The starting design was a 122-residue nanobody that sat against a WYL domain-containing protein from Sphingomonadales, using all three CDR loops. Its residues are numbered sequentially along the chain.

Target: MLFENDNGAETALREGIARKRCVSAVYNKRTVIVAPHQMFERHGDLFVRGVTVEIDGQKPREAKMGTFKLAGLKDVEITRKLFRPQADLLAAAEPHAADNVLTAVS

Starting design: QVQLVESGGGSAQPGGSLRLSCAVSGSIPYIYSMGWFRQAPGKQRELVARINPILGTINYADSVKGRFTISRDNGWNTVYLQSNSLKPEDSAVYYCNVKGWGGDSEPIRKYWGQGTQVTVSS

Predicted starting complex, target first:
């Protein structure tokens, strides 16, 4: 069930990357807070690489760069929570040759 | 301690209007979402309308676009839902929802009101 007019998930994530602010989303029925680092397109689908900083109010044990398909995220909303880019984690995720990077943290 | 209290529910005839209010008591210093959800018997809770105060964006469920209007006061202490052209399908318990922080060391939290019943006669 999507509630956003113009794919507001993309807008919130692009602004989160540009402003270095975490976004809130629902993923697999759990509320996640993600620090979005990079948005890319692969074969017509939009993805974001980001570090999950909370899952249902709990911090993960280790920082990990994950990849999220935008279509799998619900209730995406930018928050006020700032993050510092983790450039080494992003570099370790290495773009696939088919990835078309649209924007990333600078 | 944060409390959300809805008011303005009740009965309406088809085509009528109701104005829902949600008063926020207590302090949530970092609000990033304010809005309304609803739940009819036997159905899942669904988004009706929300505001993101950081981007100033407003989102409506397709089923209420053009009929419902969300708004808020300048201090973000009250959020409203002006519900026009009501239909029997709008009958549900309406819940106010706020997402934000309770303090610097607290995780992100969702706050819910107790709900207010809207009943539109068929």
């Amino acid at each position: 069930m999507l509630f956003e007019n113009d794919n507001g998930a993309e807008t919130a994530l692009r602004e989160g990357i540009a402003r270095k602010r975490c976004v809130s989303a629902v993923y697999n029925k759990r509320t996640v807070i993600v620090a979005p680092h990079q948005m890319f397109e692969r074969h017509g689908d939009l993805f974001v690489r980001g570090v999950t900083v909370e899952i249902d109010g709990q911090k993960p044990r280790e920082a990990k760069m994950g990849t999220f398909k935008l279509a799998g995220l619900k209730d995406v909303e930018i928050t006020r929570k700032l993050f510092r880019p983790q450039a080494d984690l992003l570099a370790a995720a290495e773009p696939h040759a088919a990835d078309n990077v649209l924007t990333a943290v600078s | 301690q944060v409390q959300l209290v809805e008011s303005g529910g009740g009965s309406a005839q088809p085509g009528g209007s109701l104005r829902l209010s949600c008063a926020v008591s207590g302090s949530i210093p970092y609000i990033y979402s304010m809005g309304w959800f609803r739940q009819a018997p036997g159905k899942q809770r669904e988004l009706v309308a929300r505001i993101n105060p950081i981007l100033g964006t407003i989102n409506y469920a397709d089923s209420v676009k053009g009929r419902f209007t969300i708004s808020r006061d300048n201090g973000w202490n009250t959020v409203y839902l002006q519900s026009n052209s009501l239909k029997p399908e709008d009958s549900a318990v309406y819940y106010c929802n706020v997402k934000g922080w309770g303090g610097d060391s607290e995780p992100i939290r969702k706050y819910w009101g107790q709900g207010t019943q809207v009943t539109v006669s068929s």

CDR1 and CDR2 lay along the target's E77–T79 strand and the loop residue R80, with binder R50 forming salt bridges to target D75 and E77. CDR3 added a salt bridge from K99 to E77 and reached target T31, I33, E54, G57 and K81. The structures are models, and every effect on binding was calculated rather than measured.

Each mutant was built from and compared with the working design, the best one so far. Replacements are in the binder, and were carried forward only where stated.

The first mutant, P53→S, changed a CDR2 proline that had no steady contact with the target. The predicted gain was large, and this became the working design. S53 hydrogen-bonded to target R80; that bond, or simply release from proline's rigid ring, may explain the gain.

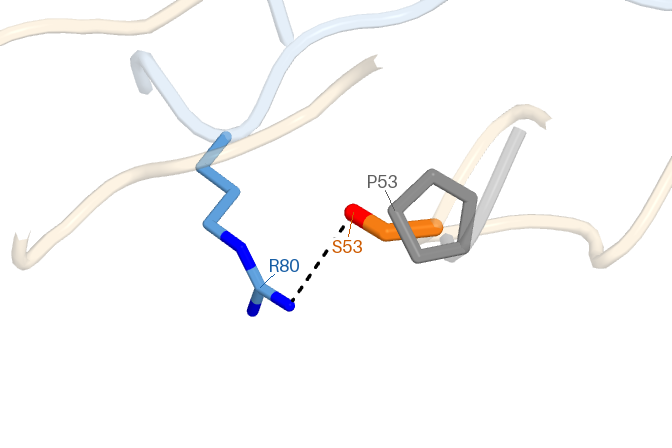
P53→S beside target R80, with the old side chain in gray, the new one in orange and target residues in blue. In every panel, a dashed line is a polar contact in that particular model; a bond that most other predictions lack is treated as absent in the text.

L55→N replaced a CDR2 leucine that packed against target E15 and I78. Predicted affinity fell sharply. The asparagine kept no steady contact and the binder took a different pose, suggesting that the leucine's nonpolar packing had helped position it.

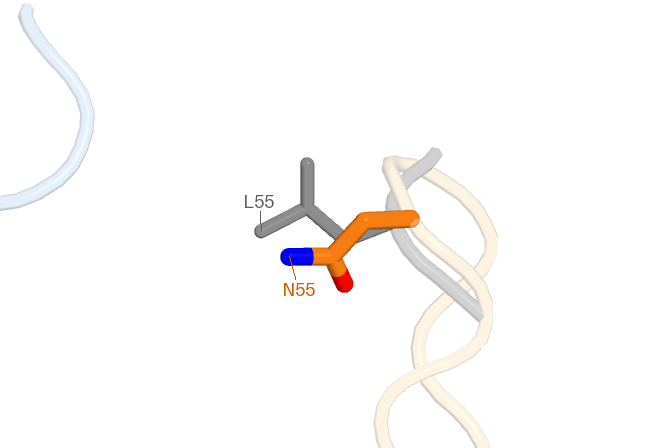
L55→N, with no target residue near enough to be drawn.

Y32→S and I54→Q were tested together. Y32 in CDR1 had hydrogen-bonded to target S24 and rested on S24, E77 and T79, while I54 in CDR2 covered target I78, T79 and R80. The modelled interaction got much weaker, with no reliable placement of the binder. Either replacement could have removed necessary packing.

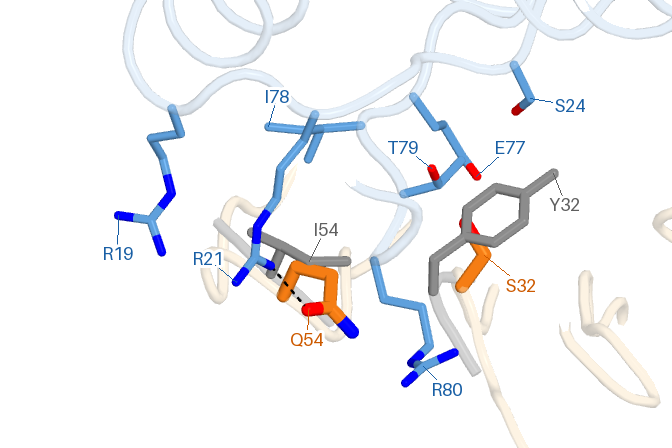
Y32→S and I54→Q near target S24 and E77–R80.

L55→H put an imidazole ring where leucine met target E15 and I78. The predicted effect was strongly negative. The pose changed and histidine lay against target R19 instead, so a flat, polar ring seemed a poor substitute for leucine.

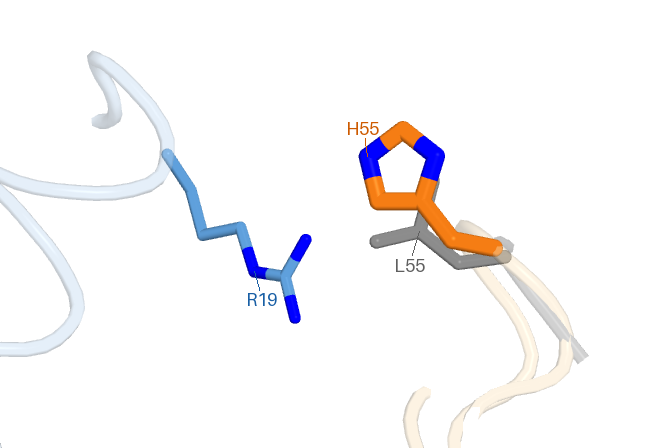
L55→H beside target R19.

In CDR3, I108→Q replaced a residue that packed on target I33 and made a backbone hydrogen bond to target E54. The result was a large predicted loss, and the pose became uncertain. Glutamine has the same backbone groups, so its polar side chain was probably ill suited to I33.

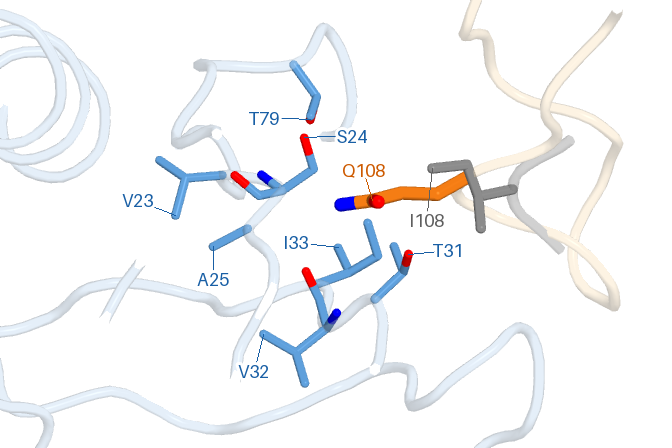
I108→Q near target S24, T31, I33 and T79.

The next mutant combined N52→W in CDR2 with D104→E and P107→N in CDR3. N52 had hydrogen-bonded to the backbone of target I78, D104 had a backbone hydrogen bond with target K81, and P107 rested on target G57. The combination was expected to reduce affinity greatly, and no dependable pose emerged. Tryptophan may have crowded the strand, although the three effects could not be separated.

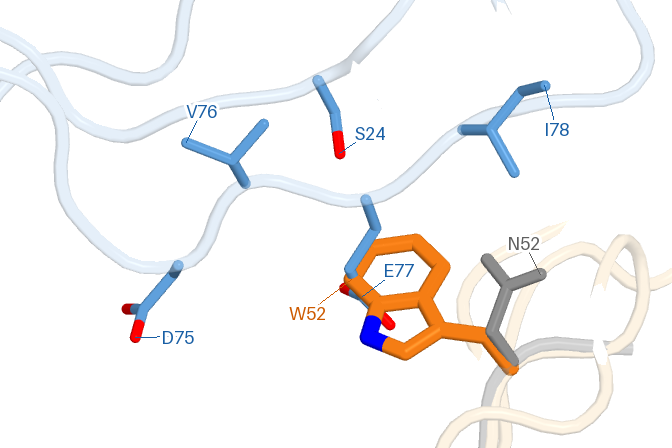
N52→W near target S24 and D75–I78.

I108→H returned to the isoleucine that touched target I33 and E54. Predicted affinity dropped steeply, and the binder could not be placed with confidence. As with glutamine, the likely cause was polarity where a hydrocarbon side chain had fitted.

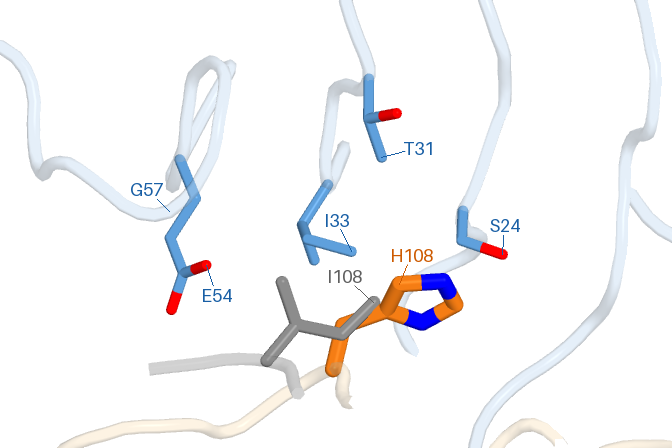
I108→H among target T31, I33, E54 and G57.

R50→H and L55→W altered two CDR2 residues: the arginine paired with target D75 and E77, and the leucine on target E15 and I78. The predicted loss was large and the binding mode unresolved. Histidine is short and mostly uncharged, while tryptophan is much bulkier than leucine; either might have been responsible.

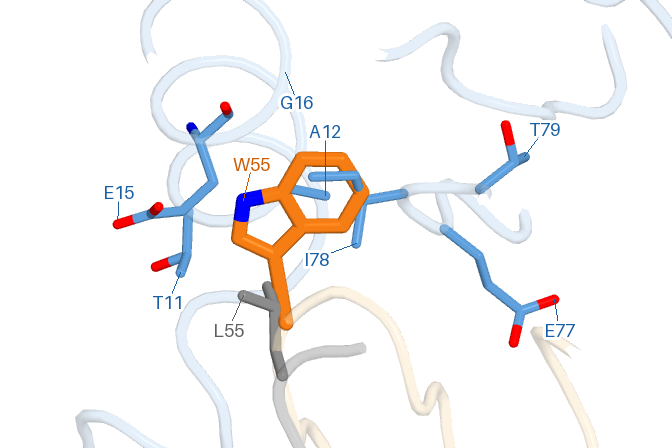
L55→W near target T11, A12, E15 and I78.

N52→E changed only the asparagine bonded to the backbone of target I78. The modelled interaction weakened greatly, and no trustworthy pose was found. Glutamate is longer, lacks a side-chain hydrogen-bond donor and would bring negative charge near target E77, all plausible liabilities.

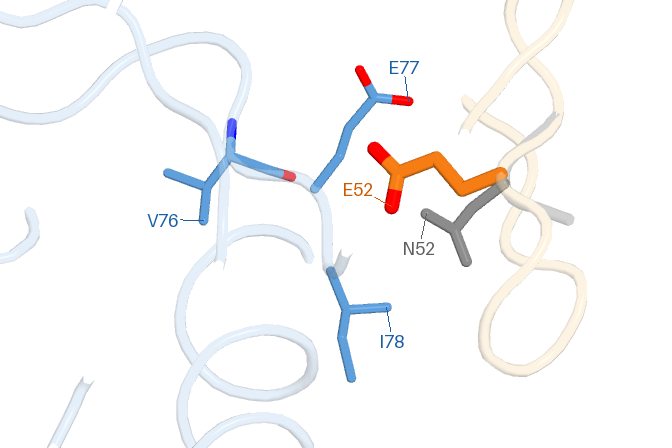
N52→E beside target V76, E77 and I78.

I31→F in CDR1 was combined with S53→I and I54→V. I31 had a backbone hydrogen bond with target R80, S53 also bonded to R80, and I54 packed on target I78–R80. Predicted affinity rose, and the mutant became the working design. V54 preserved the packing, while F31, I53 and binder Y30 only grazed R80. Binder P29 gained a backbone hydrogen bond with R80, and I108 now packed on target E54. These shifts did not clearly explain the gain or tie it to one replacement.

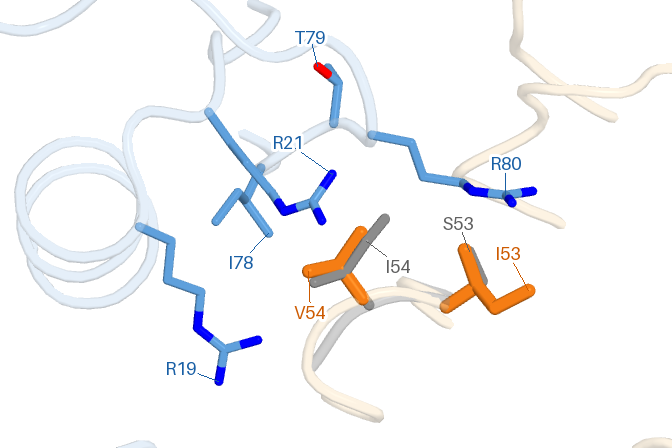
S53→I and I54→V near target R19, R21 and I78–R80.

R50→T was paired with N59→K in CDR2. R50 held salt bridges to target D75 and E77, whereas N59 lightly touched target D6 and N7. The predicted effect was negative. T50 scarcely reached E77, and K59 merely brushed N7 and D75, so the added lysine apparently did not make up for the lost salt bridges.

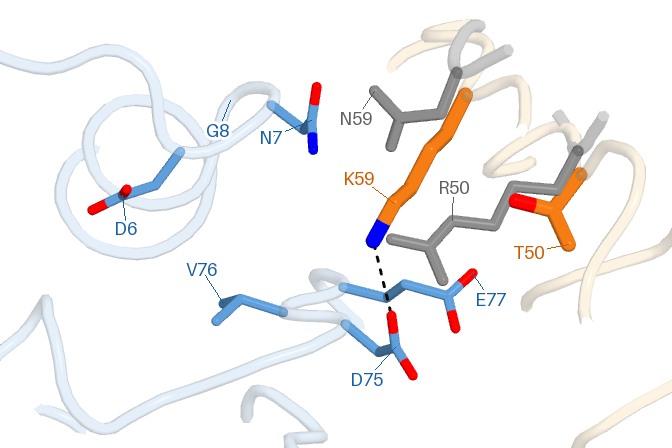
R50→T and N59→K near target D6–G8 and D75–E77.

V54→S replaced the valine lying across target I78, T79 and R80. It brought a large predicted loss. Serine made only glancing contact with those residues and target R19, probably because it lacked the nonpolar bulk that valine and isoleucine both supplied.

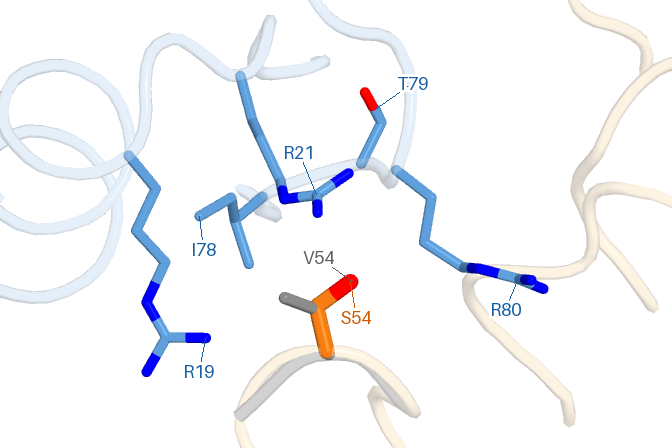
V54→S near target R19, R21 and I78–R80.

R50→P changed only the arginine that bridged to target D75 and E77. It was expected to reduce affinity substantially. Proline hardly touched E77, and binder I108 stopped packing on target E54. Loss of the long, positive side chain was the likely cause, perhaps compounded by backbone strain.

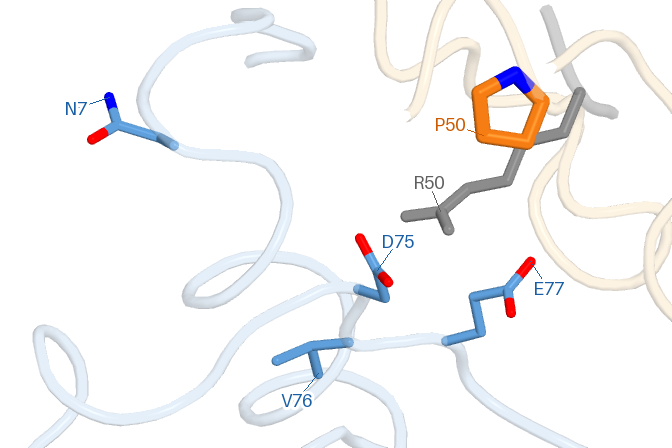
R50→P near target N7 and D75–E77.

L55→F and D104→N replaced the leucine on target E15 and I78 and an aspartate that now only skimmed target K81. The modelled interaction became far weaker. F55 kept both partners and added target R19, while N104 had no steady contact. Binder R50, V54 and W101 gained contacts with target V76, R21 and C22, respectively, but the P29 bond to target R80 and I108 packing on target E54 disappeared. The larger ring may have shifted the fit, though its effect was not isolated.

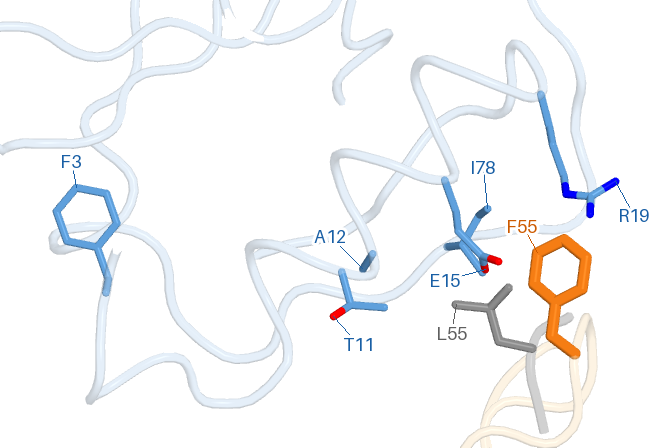
L55→F near target T11, A12, E15, R19 and I78.

W101→L and K110→E both lay in CDR3. W101 had packed on target I33, T79 and K81 and hydrogen-bonded to target E54; K110 bonded to target T31. Predicted affinity fell. L101 packed only on R80 and K81, and E110 barely reached T31. The binder made new contacts with R80 and K81, but Y32 lost packing on target S24, V54 lost it on T79, and P29 lost its bond to R80. Both replacements removed a hydrogen-bond donor, which may have contributed.

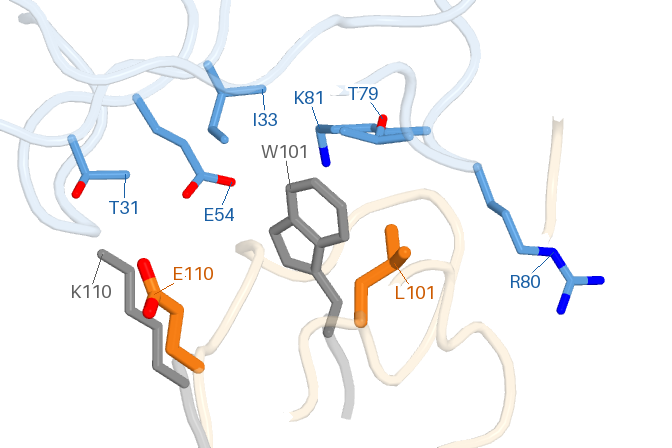
W101→L and K110→E near target T31, I33, E54 and T79–K81.

Y30→F in CDR1 accompanied N52→Q and L55→F. Y30 had grazed target R80, N52 bonded to the backbone of target I78, and L55 packed on target E15 and I78. The predicted effect was strongly negative, leaving the pose in doubt. The two larger CDR2 side chains were the likelier culprits, given Y30's slight contact.

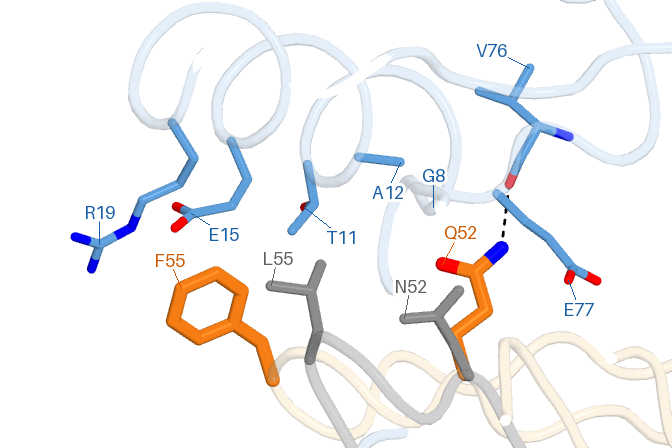
N52→Q and L55→F near target T11, E15, R19, V76 and E77.

I53→S and I108→L replaced one isoleucine that just brushed target R80 and another that packed on target I33 and E54, with a backbone hydrogen bond to E54. The pair gave a predicted gain and was kept. S53 still only brushed R80, but F31 gained a backbone hydrogen bond with it. L108 retained the I33 packing and the bond to E54, while losing the E54 packing. The contacts did not show which replacement helped.

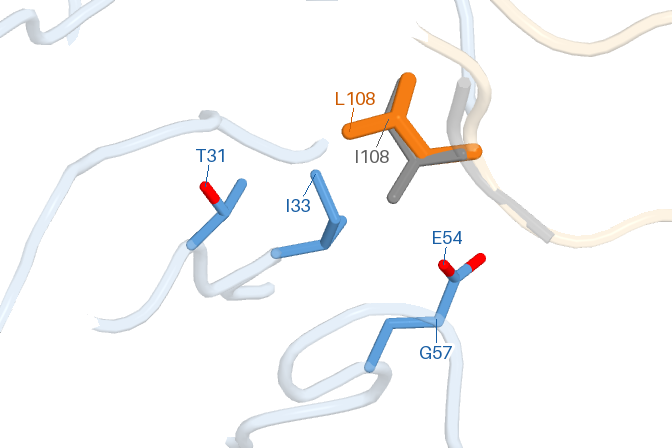
I108→L among target T31, I33, E54 and G57.

This mutant was the best overall, differing from the start by I31→F, P53→S, I54→V and I108→L. Its predicted affinity was much higher, and its confidently modelled interface also included a salt bridge from framework K65 to target E4.

Final design: QVQLVESGGGSAQPGGSLRLSCAVSGSIPYFYSMGWFRQAPGKQRELVARINSVLGTINYADSVKGRFTISRDNGWNTVYLQSNSLKPEDSAVYYCNVKGWGGDSEPLRKYWGQGTQVTVSS

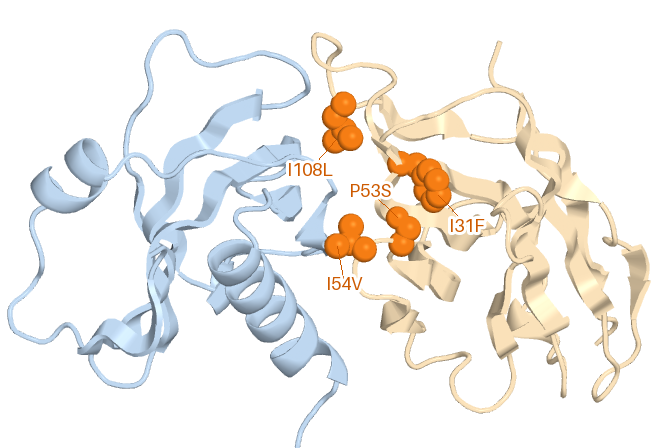
The final complex, with the target in pale blue, the binder in pale orange and side chains that differ from the start as orange spheres.

The predictions favored a binder that met target D75 and E77 with positive charge, from R50 and K99, and offered the I78 backbone a short amide, N52. They also favored medium-sized aliphatic side chains at three sites: valine or isoleucine at 54 over target I78–R80, leucine at 55 against target E15 and I78, and leucine or isoleucine at 108 against target I33. Serine was preferred to proline at 53. Y32, W101 and K110 supplied packing and hydrogen bonds and appeared worth keeping, although each was replaced only in combination. The changes to avoid, on these predictions, were polar side chains at 54, 55 or 108, aromatic rings at 55, longer or acidic residues at 52, and loss of the arginine at 50.